Designing a nanobody against an S4 domain protein

The target was an RNA-binding S4 domain-containing protein from the cyanobacterial family Synechococcaceae, and the sequence used may represent just one domain of it. The site in question spanned a short helix, a strand near the C-terminus and the surrounding loops, including both ends of the chain.

Target sequence: MSAPPLELGLFLKWVAAVDTGGQAKLIIQDGQVLLNGVVETRRRKKLTLGDRITWRGRTWVVGDPLS

The binder was a nanobody of 122 residues, for which no reliable binding pose could be predicted at the outset.

Starting sequence: QVQLVESGGGLVQAGGSLRLSCAASGRTSSINRMGWFRQAPGKERDIVAAISIGNGTAYYADSVKGRFTISRDNAKNTVYLQMNSLKPEDTAVYYCNAFELSSGGRIVAFSWGQGTQVTVSS

The predicted pose of the binder on its target:
Amino acid sequence: MSAPPLELGLFLKWVAAVDTGGQAKLIIQDGQVLLNGVVETRRRKKLTLGDRITWRGRTWVVGDPLS
Amino acid sequence: QVQLVESGGGLVQAGGSLRLSCAASGRTSSINRMGWFRQAPGKERDIVAAISIGNGTAYYADSVKGRFTISRDNAKNTVYLQMNSLKPEDTAVYYCNAFELSSGGRIVAFSWGQGTQVTVSS
Repeated sequence: MSAPPLELGLFLKWVAAVDTGGQAKLIIQDGQVLLNGVVETRRRKKLTLGDRITWRGRTWVVGDPLS
Repeated sequence: QVQLVESGGGLVQAGGSLRLSCAASGRTSSINRMGWFRQAPGKERDIVAAISIGNGTAYYADSVKGRFTISRDNAKNTVYLQMNSLKPEDTAVYYCNAFELSSGGRIVAFSWGQGTQVTVSS
């Protein structure tokens, strides 16, 4: 069974839900999130290795979990 | 690399209990949080519970609060999900997940288990 794809909404739910209670859909659709420097409003946008996500002044880079 | 091995899924009657285990191995020093997600047929995968490996702080989705408990055994690099008072709505594939941070918290990786089926019959 292959791993599920990593979507932007799921990423934020993991990061934000531990801290903020899971408002990731609203945050993305409101235009608060940059993907590679550009506003991304699609919560189902698939993330790939090297993608940069910026929210509220903090930036994360997607790394490879298997290598 | 981090490997996650899940166990404990199965078929149970409504009102029953199951305990899921997820053992992490490999380069576990970067693991910041571990947790459980679930995906029911036709639905998006969503968080169920998570625990910070460093301080043990736990998070629960509203739908499982009071019924599920996440815990950790740092000596075994294992987290557990005790699921009580199970309902048919809890039927899903449950995935263990490890959230890794490295390079001062700038690089993020997710490691996923293979998934374990939980089926709650009415």

All structures and changes in binding described here came from computer predictions of the interface, and none was measured. Residues are numbered consecutively along each chain, without an antibody numbering scheme. Every mutation was in the nanobody, and each mutant was built from, and compared with, the best design so far.

Mutant 1. F99L and A109W, both in CDR3, traded an aromatic ring for a smaller aliphatic side chain and a methyl group for a large indole. Without a starting pose, neither old residue had known contacts. The pair was expected to enhance affinity, and this became the best design so far. A pose emerged, with Leu99 against the target's helical Trp14 and Val15, and Trp109 against its Asp64 and Pro65. Both probably supplied useful hydrophobic surface, though their contributions could not be separated.

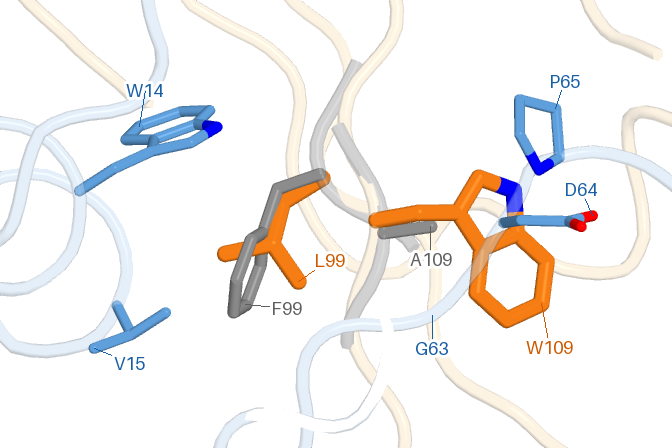
A109W and F99L are shown near target Trp14, Val15, Asp64 and Pro65, with old side chains in gray, new ones in orange and target residues in blue. Throughout, dashed lines are the polar contacts of just the one model drawn; some don't hold up in repeat predictions, and the text doesn't count them.

Mutant 2. G35A in CDR1 and A50W in CDR2 came with L99F and I107E in CDR3. Gly35 had grazed target Trp14, Ala50 had rested on it, and Leu99 had covered both Trp14 and Val15. Ile107 had brushed target Val61 through Gly63. Together the mutations were expected to reduce affinity, and the pose became uncertain. Enlarging three residues around Trp14 may have crowded it, while glutamate brought charge to a largely nonpolar stretch.

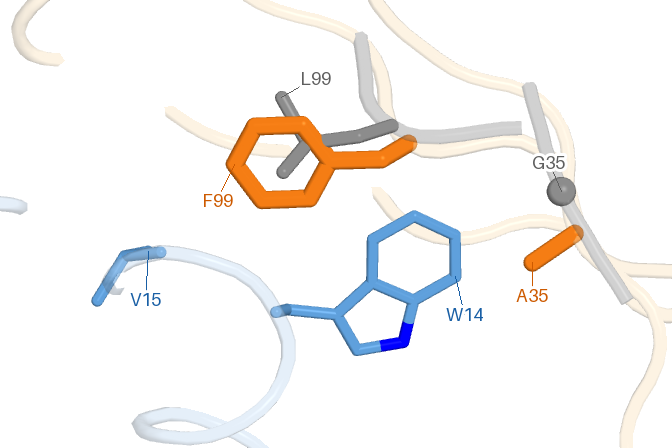
L99F and G35A are drawn beside target Trp14 and Val15.

Mutant 3. L99M alone replaced the leucine lying on target Trp14 and Val15. Affinity was expected to stay about the same, so leucine was retained. Methionine reached the same residues, suggesting that a flexible hydrophobic side chain of similar size could do the same job.

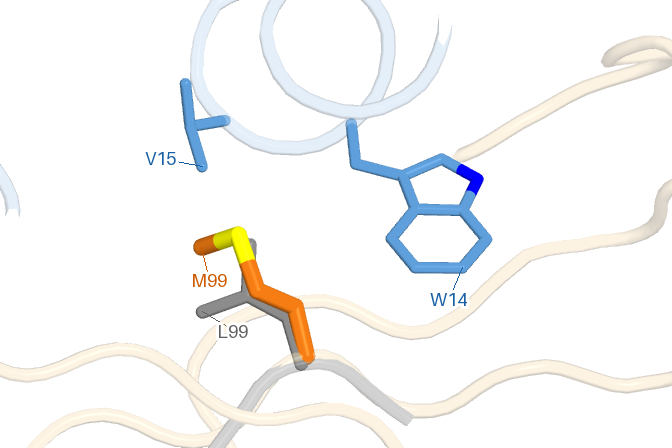
L99M is shown with target Trp14 and Val15.

Mutant 4. R33A in CDR1 was combined with R106T, I107L and F110D in CDR3. Arg33 had lain on target Trp14 and hydrogen-bonded to the backbone of Trp14 and Val15. Arg106 had paired backbone to backbone with target Val61, Ile107 had made glancing contact nearby, and Phe110 had nestled among target Leu6, Phe11, Trp14 and Val15. This set was expected to reduce affinity, and it gave no dependable pose. Alanine could not replace arginine's hydrogen bonds, and aspartate was probably a poor match for that hydrophobic patch.

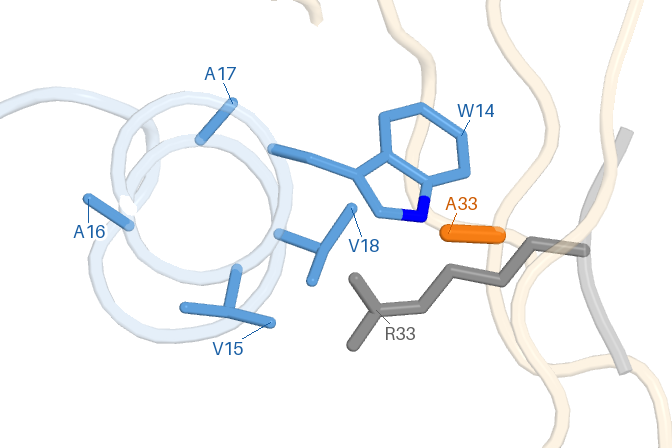
R33A appears alongside target Trp14 through Val18.

Mutant 5. M34N in CDR1 accompanied R106K, I107F and F110S. Met34 had only skimmed target Trp14, while Arg106 and Ile107 had run along the target's strand and Phe110 had covered its hydrophobic patch. The expected result was reduced affinity, again without a settled pose. Serine may have left the patch uncovered, and since position 34 usually points into a nanobody's core, asparagine may have disturbed the fold.

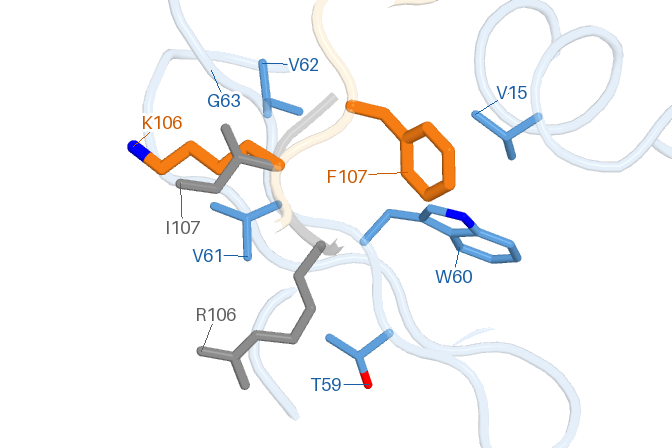
I107F and R106K are overlaid on the earlier design's pose, near target Val15 and Thr59 through Gly63.

Mutant 6. R33V, G35W, Y59H and F110V touched all three CDRs. Arg33 had bonded to the end of the target's helix, Gly35 had sat at the edge of its Trp14, Tyr59 had leaned on its Ala17 and Val18, and Phe110 had occupied the hydrophobic patch. The combination was expected to reduce affinity, and its pose could not be trusted. Losing arginine's hydrogen bonds or forcing tryptophan into a glycine's space could each have contributed.

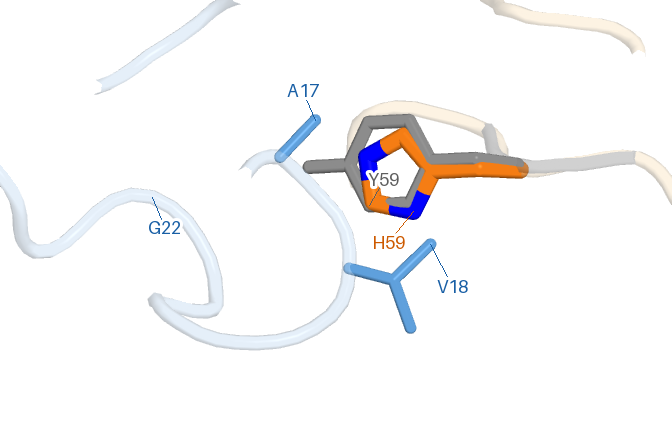
Y59H is laid onto the earlier design's pose, beside target Ala17, Val18 and Gly22.

Mutant 7. R27M in CDR1 was paired with L99Y. Arg27 had just reached target Pro65, whereas Leu99 had sat firmly on target Trp14 and Val15. These two mutations were expected to reduce affinity, and no clear pose remained. Because Arg27 contributed so little contact, the bulky, polar-tipped tyrosine seemed the likelier cause.

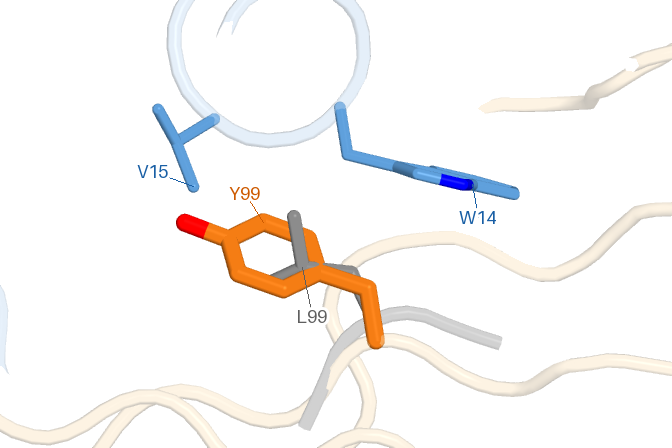
L99Y is shown next to target Trp14 and Val15.

Mutant 8. A98W, I107V, F110G and S111A all fell in CDR3. Ala98 had grazed target Trp14, Ile107 had brushed the strand's end, Phe110 had covered the hydrophobic patch, and Ser111 had no lasting contact. The mutant was expected to enhance affinity greatly and became the best design so far. The pose shifted, and Val107 settled on target Phe11, Val15 and Trp60, its backbone hydrogen-bonding to Val61 and Gly63. The nanobody's Gly105 also paired with target Val61, and its Ile47 met target Lys13, although some other contacts, including Ala50 on target Trp14, were lost. Trp98, Gly110 and Ala111 hardly met the target, but Trp109 now filled much of the patch that Phe110 had left. Glycine may have let the loop rearrange and pair with the strand, though no single mutation could be credited.

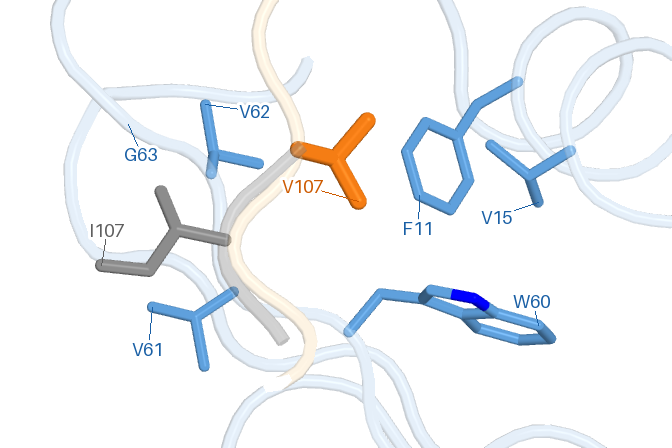
I107V is drawn with target Phe11, Val15 and Trp60 through Gly63.

Mutant 9. T57S removed a methyl group from a CDR2 residue with no steady target contact. No appreciable change in affinity was expected, and threonine stayed. Serine also remained clear of the target, which probably explained the indifference.

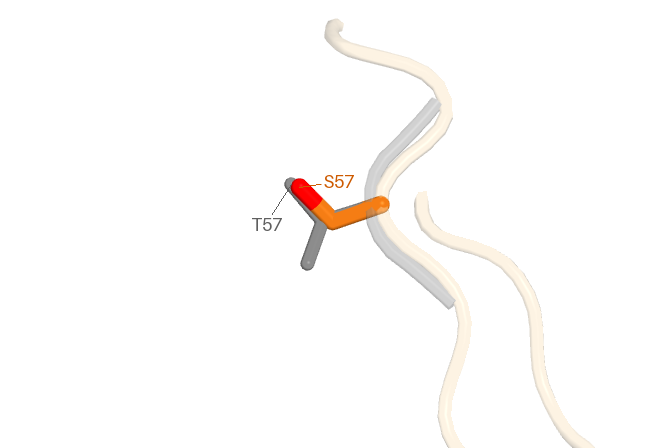
T57S is shown with no target residue close enough to draw.

Mutant 10. W98A, L99F, W109A and A111S restored four starting residues. Trp98 and Ala111 had lightly touched target Trp14 and Pro4, respectively, and Leu99 had lain on the helix. Trp109 had been surrounded by target Ala3, Pro4, Leu6, Phe11, Trp14, Leu47 and Val62, with a hydrogen bond to the Pro4 backbone. A large reduction in affinity was expected, and the pose was no longer credible. Emptying the Trp109 pocket was a likely cause, with Phe99 another suspect.

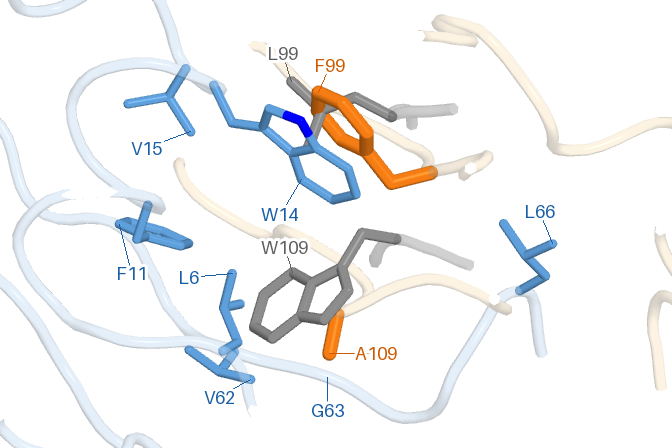
W109A and L99F are shown among target Leu6, Phe11, Trp14, Val15, Val62 and their neighbors.

Mutant 11. L99R and L101H replaced two CDR3 leucines, one resting on target Trp14 and Val15 and the other at the fringe of target Trp60. They were expected to reduce affinity sharply. Arg99 kept the packing and hydrogen-bonded to the backbone of Trp14 and Val15, but the nanobody's Arg33 lost those same bonds. His101 made no steady contact, and the pose moved, bringing CDR2 onto target Val18, Gly21 and Gly22. The new arginine apparently displaced an existing partner while adding charge to a hydrophobic spot.

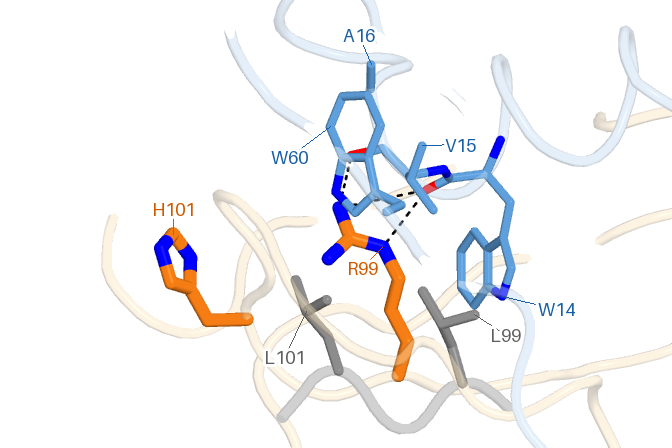
L99R and L101H appear with target Trp14, Val15, Ala16 and Trp60.

Mutant 12. R33K, Y59G, G105T and R106V came together. Arg33 had both bonded to the target's helix and lain on its Trp14, Tyr59 had rested on target Ala17, and Gly105 had paired with target Val61. Arg106 had contacted target Gly63 and hydrogen-bonded to Ser67 and the Asp64 backbone. Affinity was expected to be reduced. Lys33 and Thr105 preserved the hydrogen bonds at their positions, but Lys33 no longer packed on Trp14, and the nanobody's Leu99 slipped off target Val15. Gly59 and Val106 made only faint contacts. The lost packing and the missing Arg106 bonds plausibly shared the blame.

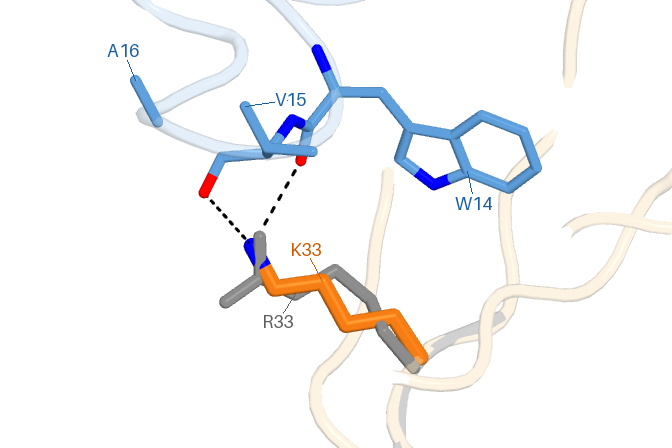
R33K is drawn beside target Trp14, Val15 and Ala16.

Mutant 13. N97L made a polar residue at the base of CDR3 hydrophobic, where it had lain against target Trp14. This single mutation was expected to reduce affinity. Leucine still packed there, and the nanobody's Trp112 gained contact with target Pro4. However, Trp112 lost its hydrogen bond to target Pro5, Arg33 lost its bond to target Val15, and Tyr59 left target Ala17. Leucine may have nudged the surrounding interface out of alignment.

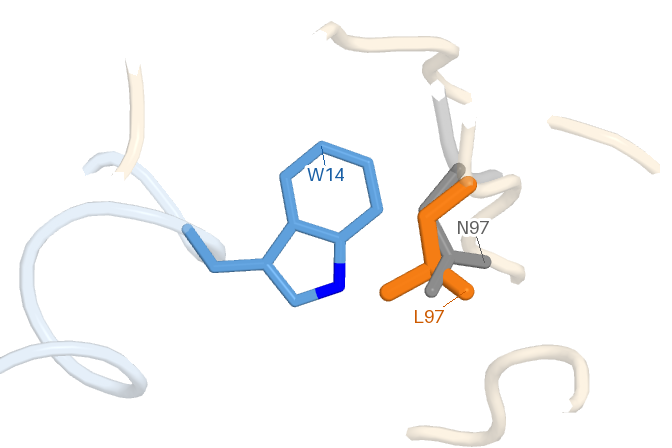
N97L is shown against target Trp14.

Mutant 14. Y59S removed the CDR2 aromatic ring that had leaned on target Ala17. It was expected to enhance affinity, making this the best design so far. Serine had no steady contact, and the nanobody's Arg33 lost its bond to target Val15. The contacts did not explain the gain, although they suggested that the tyrosine's packing was dispensable.

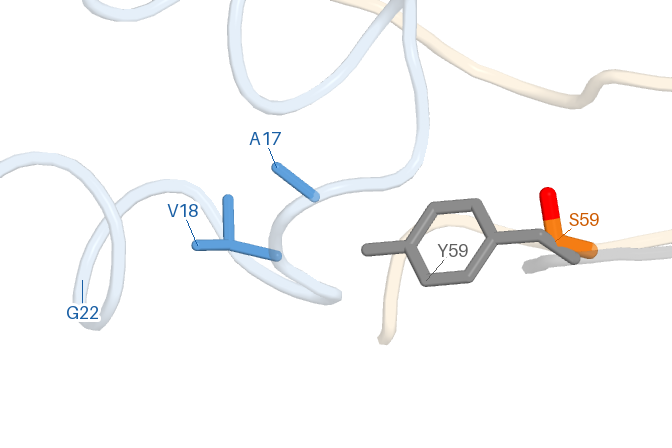
Y59S appears near target Ala17, Val18 and Gly22.

Mutant 15. N97D, L99I, L101K and G105T altered CDR3. Asn97 and Leu101 had lightly touched target Trp14 and Trp60, respectively, Leu99 had lain on the helix, and Gly105 had paired with target Val61. Here affinity was expected to be much reduced. Asp97 and Ile99 kept similar contacts, but Lys101 made none and Thr105 lost the backbone bond. Despite new contacts at the target's N-terminus, the nanobody's Arg106, Val108 and Trp109 let go of target Ser67, Gly63 and Phe11, respectively. Threonine had kept the pairing in mutant 12, so the combination, with its new charges near tryptophans, probably loosened the loop.

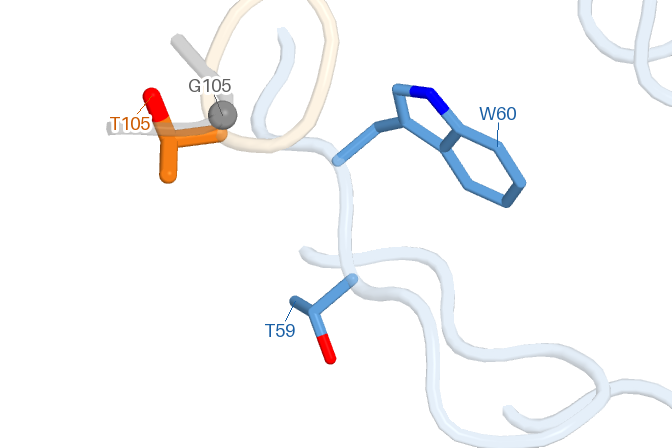
G105T is shown beside target Thr59 and Trp60.

Mutant 16. N32K changed a CDR1 residue with no stable contact, and L99F replaced the leucine on target Trp14 and Val15. The pair was expected to reduce affinity substantially. Lys32 stayed off the target, and Phe99 touched the same residues as leucine. Around them, the nanobody's Arg33 came off target Trp14, Arg106 lost its bond to target Asp64, and smaller packing contacts were reshuffled. The larger ring probably crowded its neighbors, in keeping with every other mutant that placed an aromatic residue here, though none tested it alone.

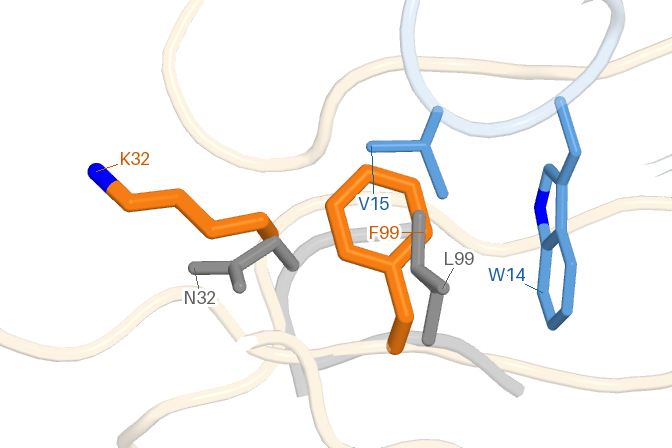
L99F and N32K are drawn with target Trp14 and Val15.

The best design overall was mutant 14, carrying Y59S, A98W, F99L, I107V, A109W, F110G and S111A. It had a confidently predicted interface and was expected to enhance affinity greatly relative to the start.

Final sequence: QVQLVESGGGLVQAGGSLRLSCAASGRTSSINRMGWFRQAPGKERDIVAAISIGNGTASYADSVKGRFTISRDNAKNTVYLQMNSLKPEDTAVYYCNWLELSSGGRVVWGAWGQGTQVTVSS

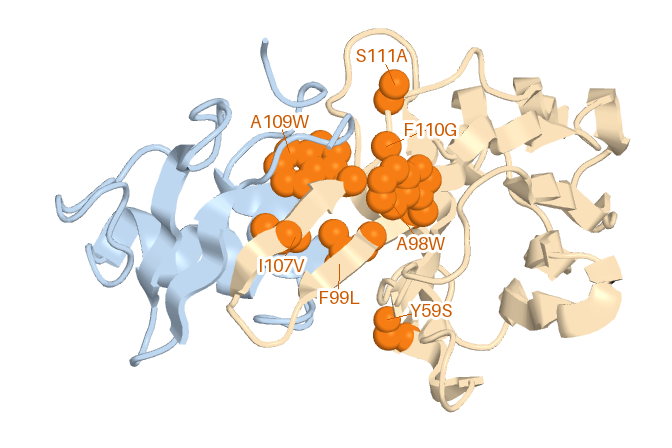
The final complex is shown with the target in pale blue, the nanobody in pale orange and side chains that differ from the start as orange spheres.

The predictions favored a CDR3 that paired with the target's strand while covering the hydrophobic face of its helix. Gly105 and Val107 supplied backbone hydrogen bonds to target Val61 and Gly63, Val108 lay along target Gly63 to Pro65, and Arg106 bonded to target Asp64 and Ser67. A large aromatic, Trp109, filled the pocket around target Leu6, Phe11, Leu47 and Val62, with glycine next to it at position 110. Target Trp14 was best served by leucine or methionine at position 99, arginine at 33, and the framework's Phe37 and Ile47. At the rim, framework Glu44 formed salt bridges with target Arg43 and Arg44, and Asp46 with target Lys13, though no mutant tested these.

The predictions preferred asparagine to leucine at position 97 and serine to tyrosine at 59. They argued, mostly from combined mutations, against aromatic or charged residues at 99, added bulk at 35 and 50, and shortening Arg33, Arg106 or Trp109. Above all, they favored side chains that fitted without displacing their neighbors' contacts.